The binder covers a patch of brain fatty acid-binding protein 7 from Mollusca where a helix lies beside strands and loops. The helix presents leucine, tyrosine and alanine side chains among charged neighbours, and a nearby loop adds glycine, valine and proline.

Target sequence: MTGLDAFVGSWQEQSKEGFDEMASALGLPADKVELYKAAKTAISYGKDGDGWVINVGLVGVPGGREFKFHVGQPYDSADIDGSPMKSLVNVDNGKLVEQHTNQSLGAEMNIERWIEDGQMHVKTSCSGLSMLSKYAKV

Starting binder, a 117-residue nanobody: EVQLVESGGGLVQPGGSLTLSCAASGFTISKYLMAWYRQAPGKKRELVAYIFYNGKINYMKSVKGRFTISRDNAKNSVYLQMNSLRAEDTAVYYCAAVDLKTEKDYWGQGTLVTVSS

Computed backbone of the complex, before any changes:
């Protein structure tokens, strides 16, 4: 089993490690850090012809953002605060390896995703800081 | 026009209780995280309690067990029941509606709560 097939389905965030430090370093006000930390991300992956579709939202909140992409091809996306991003997804030995660039600041965020013990692990790195999130399949 | 209007503030003795109400008009609160903030004289506004659109609740440590937040989407309102009030709870209390997806927040004008011995 290779590529993105292991990620297909719907995932709900169960935990965040390092979020406070990351969010504070990125300039979120303290009250917003508390509110976003309490929110849980919902992610789903699906096939879309010869490409892929990802839906990103919040658990229990109507709506969300849908992005379509091909491995190795940049696409437009958005950060947690809605800021426009340019994103690129590659696959490396069963991991998703992603670069996301804030269009306004030029700041770069690197994301790795992998499946371990039936959970999707997500490591986000920016400005020398990292956070780890774990998702359960629903 | 979009409005949040707080009511229920006043003077109360330590150990007493008050119920704050917040009525929304011009929008529906069902899509929002609803929150109470407070600002004591000379201090920054601080988050007190919040309730998610799906009913999940959290409180700052200093008010947990004494305050209860609730929402009534049918009446387009949110409430803060404040029990066992202390002098340090004296502040202007603000209702806020927070949209985590758009960062568009709505704020009320505030209602004064004074806890005086």
């Amino acid at each position: 089993m290779t590529g993105l097939d292991a990620f297909v389905g719907s995932w709900q965030e169960q935990s965040k490690e390092g979020f406070d430090e990351m969010a504070s370093a990125l300039g979120l006000p303290a009250d917003k850090v508390e509110l976003y930390k309490a929110a849980k991300t919902a992610i789903s992956y699906g096939k879309d012809g010869d490409g892929w579709v990802i839906n990103v939202g919040l658990v229990g909140v109507p709506g969300g953002r849908e992005f379509k992409f091909h491995v190795g091809q940049p696409y437009d996306s958005a950060d947690i605060d809605g800021s426009p991003m340019k994103s690129l997804v590659n696959v490396d030995n069963g991991k998703l390896v992603e670069q996301h660039t804030n269009q306004s600041l030029g700041a770069e965020m690197n994301i790795e995703r992998w499946i371990e013990d039936g959970q999707m692990h997500v490591k986000t790195s920016c400005s020398g800081l990292s956070m780890l999130s774990k998702y359960a399949k629903v | 026009e979009v409005q949040l209007v707080e009511s229920g503030g006043g003077l109360v003795q330590p150990g007493g209780s008050l119920t704050l109400s917040c009525a929304a008009s011009g929008f529906t609160i069902s899509k929002y995280l609803m929150a109470w903030y407070r600002q004591a004289p000379g201090k920054k506004r601080e988050l007190v309690a919040y309730i998610f659109y799906n009913g999940k609740i959290n409180y700052m440590k200093s008010v947990k067990g004494r305050f209860t937040i609730s929402r009534d989407n049918a009446k387009n309102s949110v409430y803060l029941q404040m029990n066992s009030l202390r002098a340090e709870d004296t502040a202007v209390y603000y209702c806020a509606a927070v949209d985590l997806k758009t960062e568009k927040d709505y704020w009320g004008q505030g209602t004064l709560v004074t806890v005086s011995s």

All structures and binding outcomes here are computed, not measured. Numbering is sequential along each chain and follows no antibody scheme. Each trial is made from and compared with the template, the best design so far.

In trial 1, introducing Val98Tyr + Glu103His into CDR3 decreases predicted affinity. The template's Val98 rests on target Leu35, and its Glu103 lies against the like-charged target Asp81. The variant cannot be placed reliably. Tyrosine may crowd the helix, but neither substitution is tested alone.

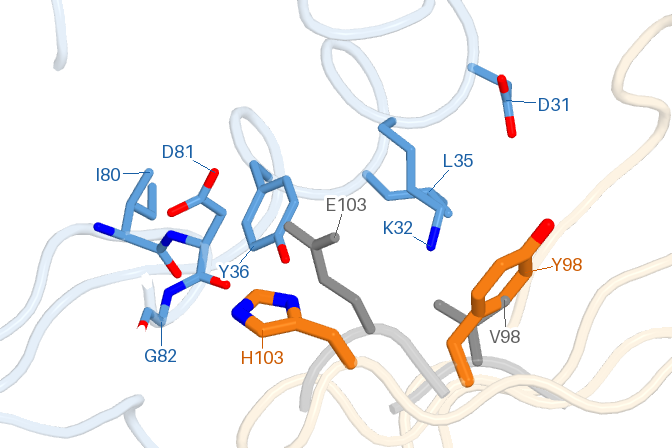
Val98Tyr + Glu103His overlaid on the template's pose near target Leu35 and Asp81, with old side chains gray, new ones orange and target residues blue. Only one of the repeated predictions is pictured each time, with dashes for its possible hydrogen bonds; the description keeps to bonds found in a majority of the models.

Predicted binding strength for the Leu100Ile variant, trial 2, seems lower than for the template. In CDR3, Leu100 contacts target Tyr36 and Leu58, and its backbone hydrogen-bonds to that tyrosine. Isoleucine is similarly hydrophobic yet yields no dependable pose, suggesting that side-chain shape matters.

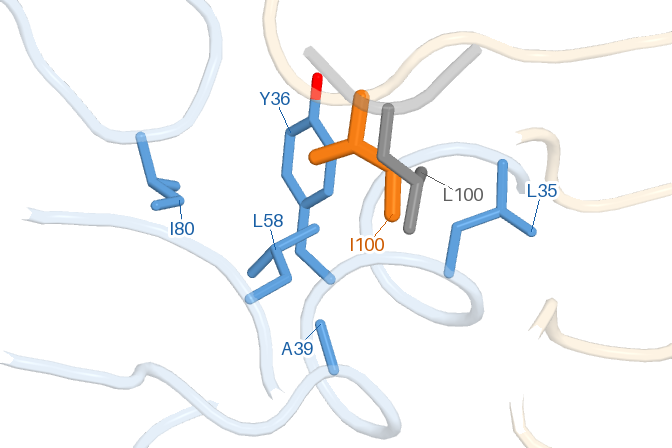
Leu100Ile near target Tyr36 and Leu58.

Per the model, Tyr53Ile + Glu103Trp in trial 3 probably enhances recognition of the target. In CDR2, Ile53 keeps the tyrosine's contact with target Val61 but loses Gly60. Where the glutamate meets only target Asp81, Trp103 also reaches Leu35, Tyr36, Ala39 and Ile80. Trading charge repulsion for broad packing plausibly helps, though the substitutions are not separated. Binder Val98 loses target Leu35, and binder Leu100 loses target Tyr36. This variant becomes the template.

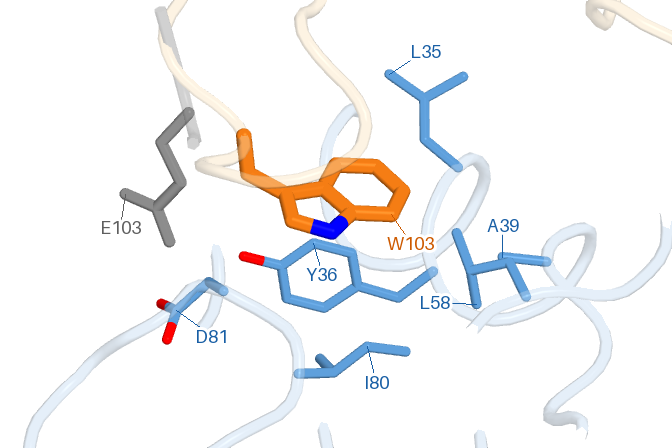
Glu103Trp among target Leu35, Tyr36, Ala39, Ile80 and Asp81.

In trial 4, variant Leu100Gln behaves as a severely compromised binder in the prediction. The template's leucine lies against target Leu58, a nonpolar partner that probably suits an amide poorly. The variant's placement is uncertain.

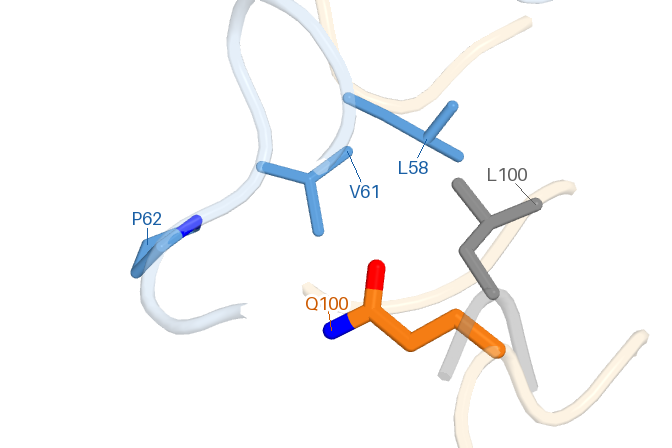
Leu100Gln overlaid on the template's pose near target Leu58 and Val61.

Introducing Asn58Phe + Asp105Trp in trial 5 greatly decreases predicted affinity. Binder Asn58 only grazes target Glu34, whereas binder Asp105 forms a salt bridge with target Lys32. Removing that charge is a plausible cause, but the substitutions come together and no clear pose emerges.

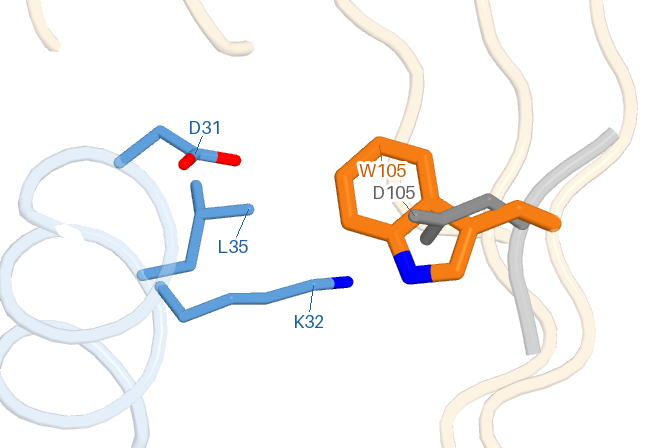
Asp105Trp overlaid on the template's pose near target Lys32.

Modelled binding strength for Leu100Phe, trial 6, seems far lower than for the template. A rigid ring may not fit where leucine meets target Leu58, although the new contacts cannot be established.

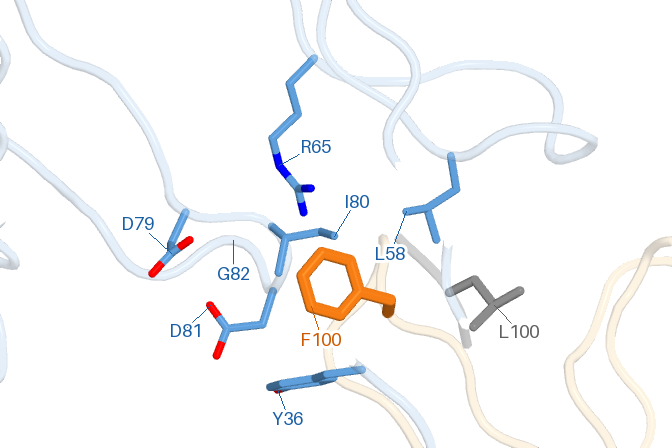
Leu100Phe overlaid on the template's pose near target Tyr36, Leu58 and Ile80.

Per the model, Asp105Glu in trial 7 probably impairs recognition severely. Glutamate retains the charge that pairs with target Lys32, yet the variant finds no settled position. The salt bridge may depend on aspartate's shorter reach.

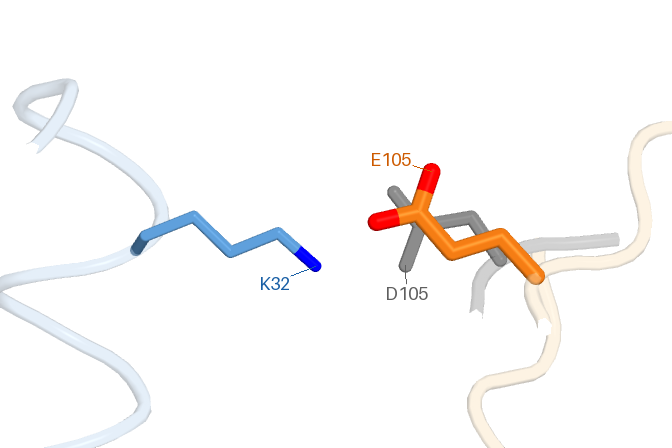
Asp105Glu overlaid on the template's pose beside target Lys32.

Variant Phe52Arg + Leu100Thr, trial 8, is predicted to be a much poorer binder. The template's Phe52 rests on target Ala39, and its Leu100 on target Leu58. Both replacements put polar groups at nonpolar sites, a likely cost, but without a trustworthy pose or single variants their shares are unknown.

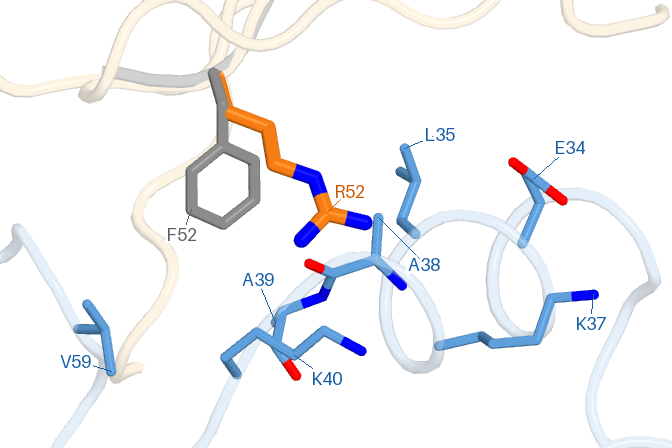
Phe52Arg overlaid on the template's pose near target Ala38, Ala39 and Lys40.

In trial 9, introducing Tyr50Phe + Lys56Glu into CDR2 increases predicted affinity. Phe50 keeps target Leu35 and Ala38 but gives up the tyrosine's hydrogen bond and packing with Glu34. Glu56 brushes target Lys40, where the lysine had no steady partner, so better charge matching may contribute.

Elsewhere, binder Ile53 gains target Pro62, and binder Leu100 gains target Leu35 and its backbone bond to Tyr36. Binder Leu47 loses target Glu34, and binder Trp103 loses target Leu35 and Ala39. Both substitutions pass into the template.

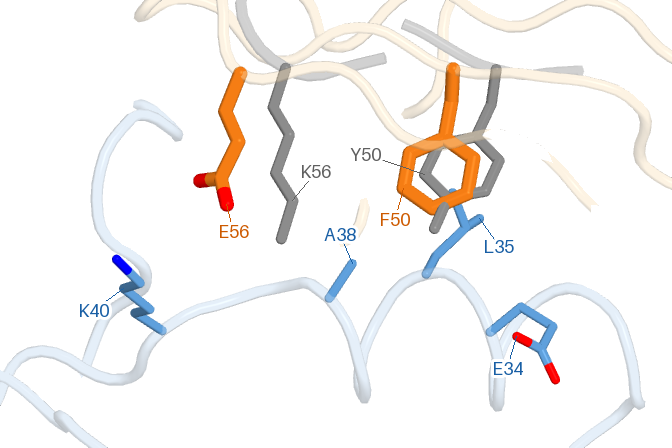
Tyr50Phe + Lys56Glu with target Glu34, Leu35, Ala38 and Lys40.

Computed binding strength for Glu56Met, trial 10, seems far below the template's, and the pose is unresolved. The glutamate's light touch on target Lys40 hardly explains so large a drop, though charge attraction can act without close contact.

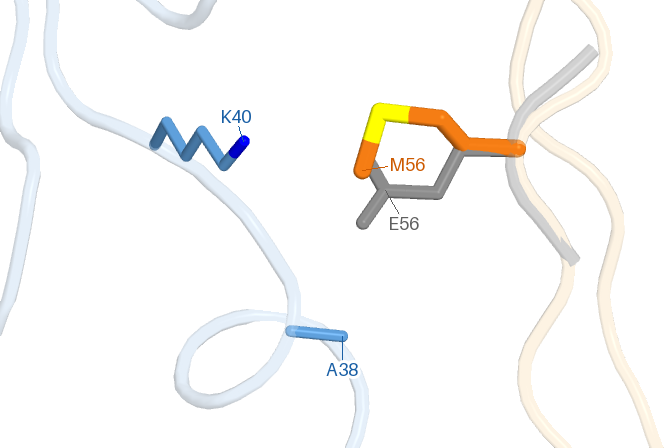
Glu56Met overlaid on the template's pose near target Ala38 and Lys40.

Per the model, Phe50Leu + Trp103Asp in trial 11 probably weakens recognition greatly. In this template, Phe50 covers target Leu35 and Ala38, while Trp103 meets target Pro29, Lys32, Tyr36 and Asp81 and hydrogen-bonds to the tyrosine. The variant's contacts are uncertain, but both side chains shrink, and aspartate may restore repulsion with target Asp81.

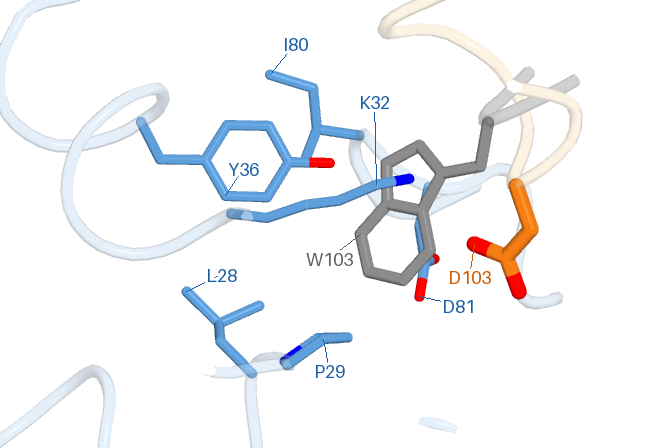
Trp103Asp near target Pro29, Lys32, Tyr36 and Asp81.

Variant Asn58Phe + Asp105Glu behaves as a compromised binder when modelled in trial 12. Binder position 58 loses its faint contact with target Ala38, and the salt bridge from position 105 to target Lys32 fades to a glancing touch, consistent with a preference for aspartate. Binder Tyr37 loses its hydrogen bond to target Asp31, and binder Leu47 and Phe52 lose helix contacts, although binder Trp103 gains target Leu35, Ala39 and Ile80.

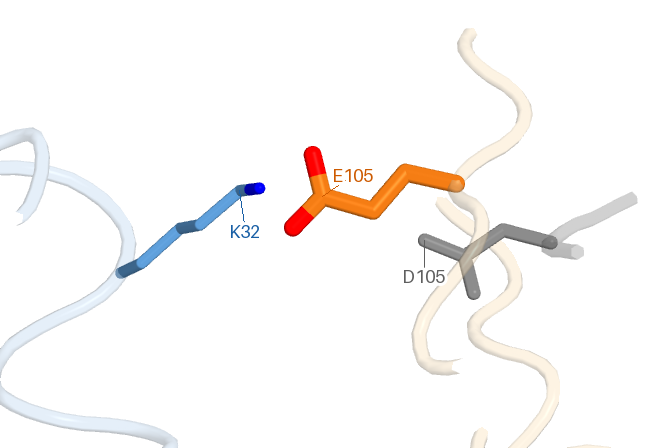
Asp105Glu beside target Lys32.

Introducing Ile53Val in trial 13 leaves predicted affinity essentially unchanged. The smaller side chain keeps target Gly60 and loses Pro62, while binder Glu56 gains a salt bridge with target Lys40. These effects may offset each other, and the template keeps isoleucine.

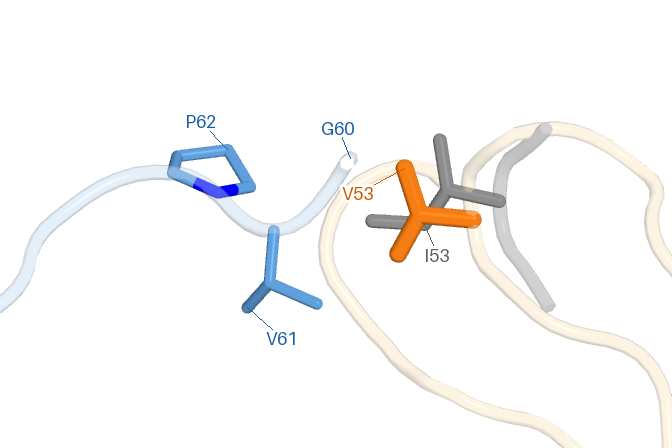
Ile53Val beside target Gly60, Val61 and Pro62.

In trial 14, predicted binding strength for Phe50Leu alone seems far lower than for the template. No reliable pose results. Leucine presumably cannot replace the ring's broad face against target Leu35 and Ala38. This substitution alone could therefore account for trial 11.

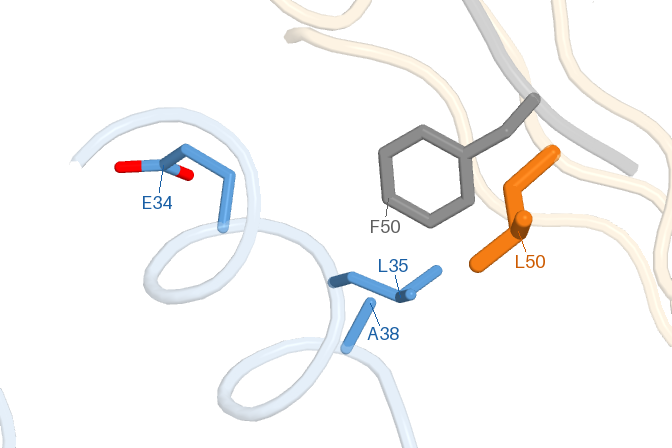
Phe50Leu near target Glu34, Leu35 and Ala38.

Per the model, Val98Tyr + Leu100Phe in trial 15 probably impairs recognition heavily. Binder Val98 skims target Leu35, while binder Leu100 contacts target Leu35, Tyr36 and Leu58 and makes its backbone hydrogen bond. The variant cannot be positioned with confidence, but two added rings may overfill this space.

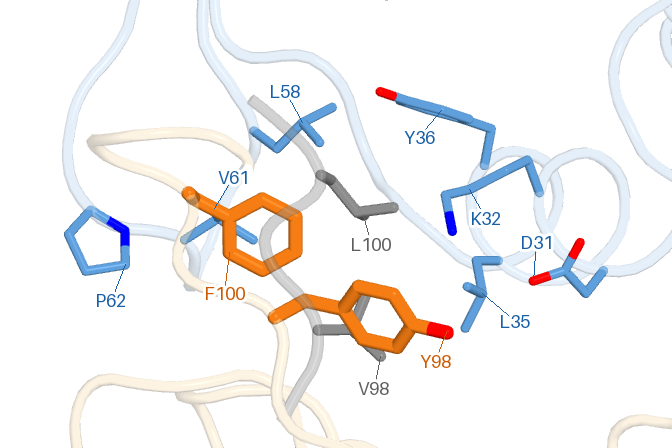
Val98Tyr + Leu100Phe overlaid on the template's pose near target Leu35, Tyr36 and Leu58.

In trial 16, variant Lys31Thr behaves as an improved binder in the prediction. The CDR1 lysine grazes target Pro62 and threonine has no steady partner, so local contacts do not explain the gain. Binder Tyr37 shifts its hydrogen bond to the backbone of target Asp31, binder Phe50 gains target Glu34, and the backbone of binder Trp103 bonds to target Lys32. Binder Leu100 loses target Leu35 and its bond to Tyr36. The template takes on Thr31.

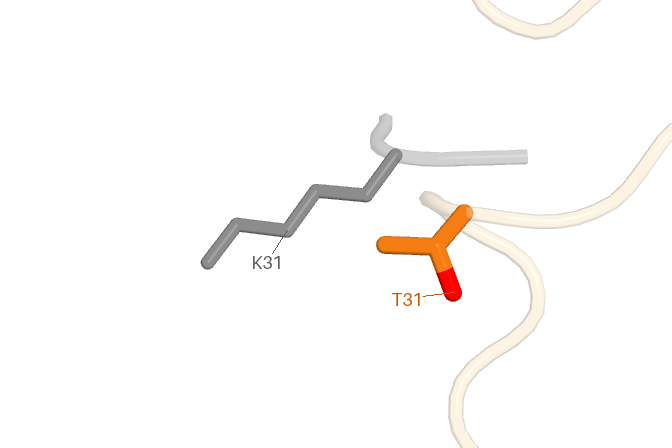
Lys31Thr, with no target residue close enough to draw.

Introducing Lys101Arg in trial 17 sharply decreases predicted affinity. This CDR3 position exchanges a backbone hydrogen bond to target Arg65 for contact with target Gly63. Binder Leu100 recovers helix contacts, but binder Trp103 loses its bond to target Lys32 and its packing with Leu35 and Ala39. Since charge is conserved, the larger side chain may be displacing the loop.

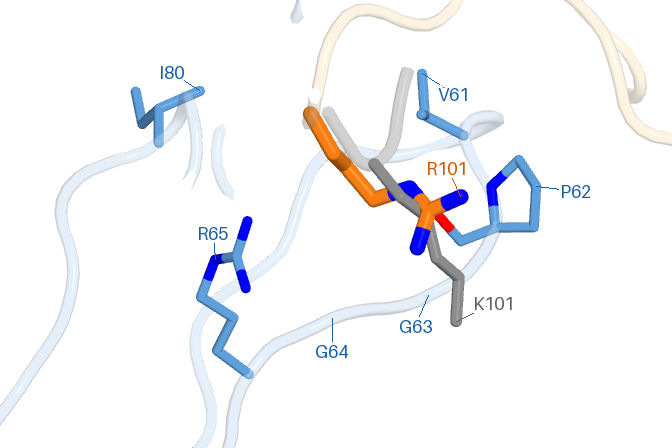
Lys101Arg near target Pro62, Gly63 and Arg65.

Predicted binding strength for Ile53Pro, trial 18, seems far higher than for the template. Proline keeps target Val61 and loses Gly60, so the benefit may come from restraining the CDR2 backbone. Binder Glu56 gains a salt bridge with target Lys40, binder Leu47 reaches target Asp31, and binder Tyr37 bonds to that aspartate's side chain again. Binder Trp103 loses its backbone bond to target Lys32. The proline is carried forward.

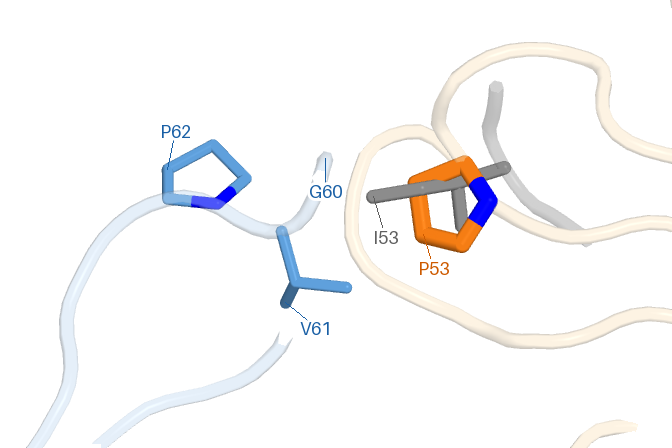
Ile53Pro beside target Gly60, Val61 and Pro62.

The best design overall is the start with Lys31Thr + Tyr50Phe + Tyr53Pro + Lys56Glu + Glu103Trp. It is predicted to bind far better than the start, and its interface is modelled with confidence.

Final sequence: EVQLVESGGGLVQPGGSLTLSCAASGFTISTYLMAWYRQAPGKKRELVAFIFPNGEINYMKSVKGRFTISRDNAKNSVYLQMNSLRAEDTAVYYCAAVDLKTWKDYWGQGTLVTVSS

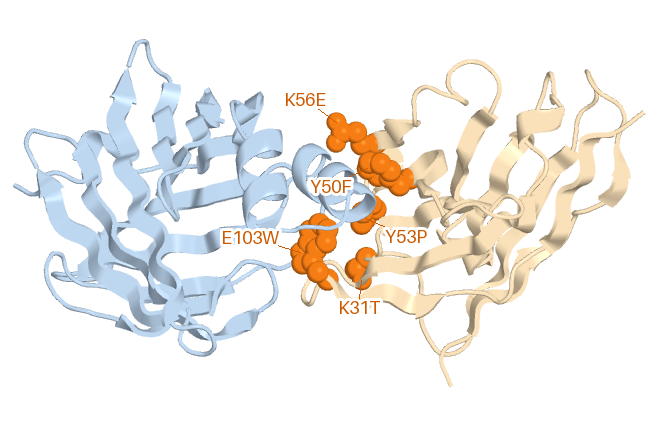
The final complex, with the target pale blue, the binder pale orange and side chains that differ from the start as orange spheres.

The predictions favor a binder that covers target Leu35, Tyr36, Ala38 and Ala39 with nonpolar side chains. Binder Phe50, Phe52 and Trp103 supply aromatic surface, supported by Leu33 and Leu47. Binder position 100 favors leucine against target Leu58 over every alternative tried, and position 53 favors proline beside target Val61. Threonine is preferred to lysine at binder position 31, for unclear reasons.

Around that core, the favored binder pairs Asp105 with target Lys32 and Glu56 with target Lys40. Its Tyr37 hydrogen-bonds to target Asp31, and its Lys101 backbone to target Arg65. The predictions argue against shrinking the binder's ring at 50 or removing its acid at 56 and, from paired substitutions only, against tyrosine at 98 or an acid at 103 near target Asp81. Conservative substitutions also need care, since Leu100Ile, Lys101Arg and Asp105Glu all lower predicted affinity.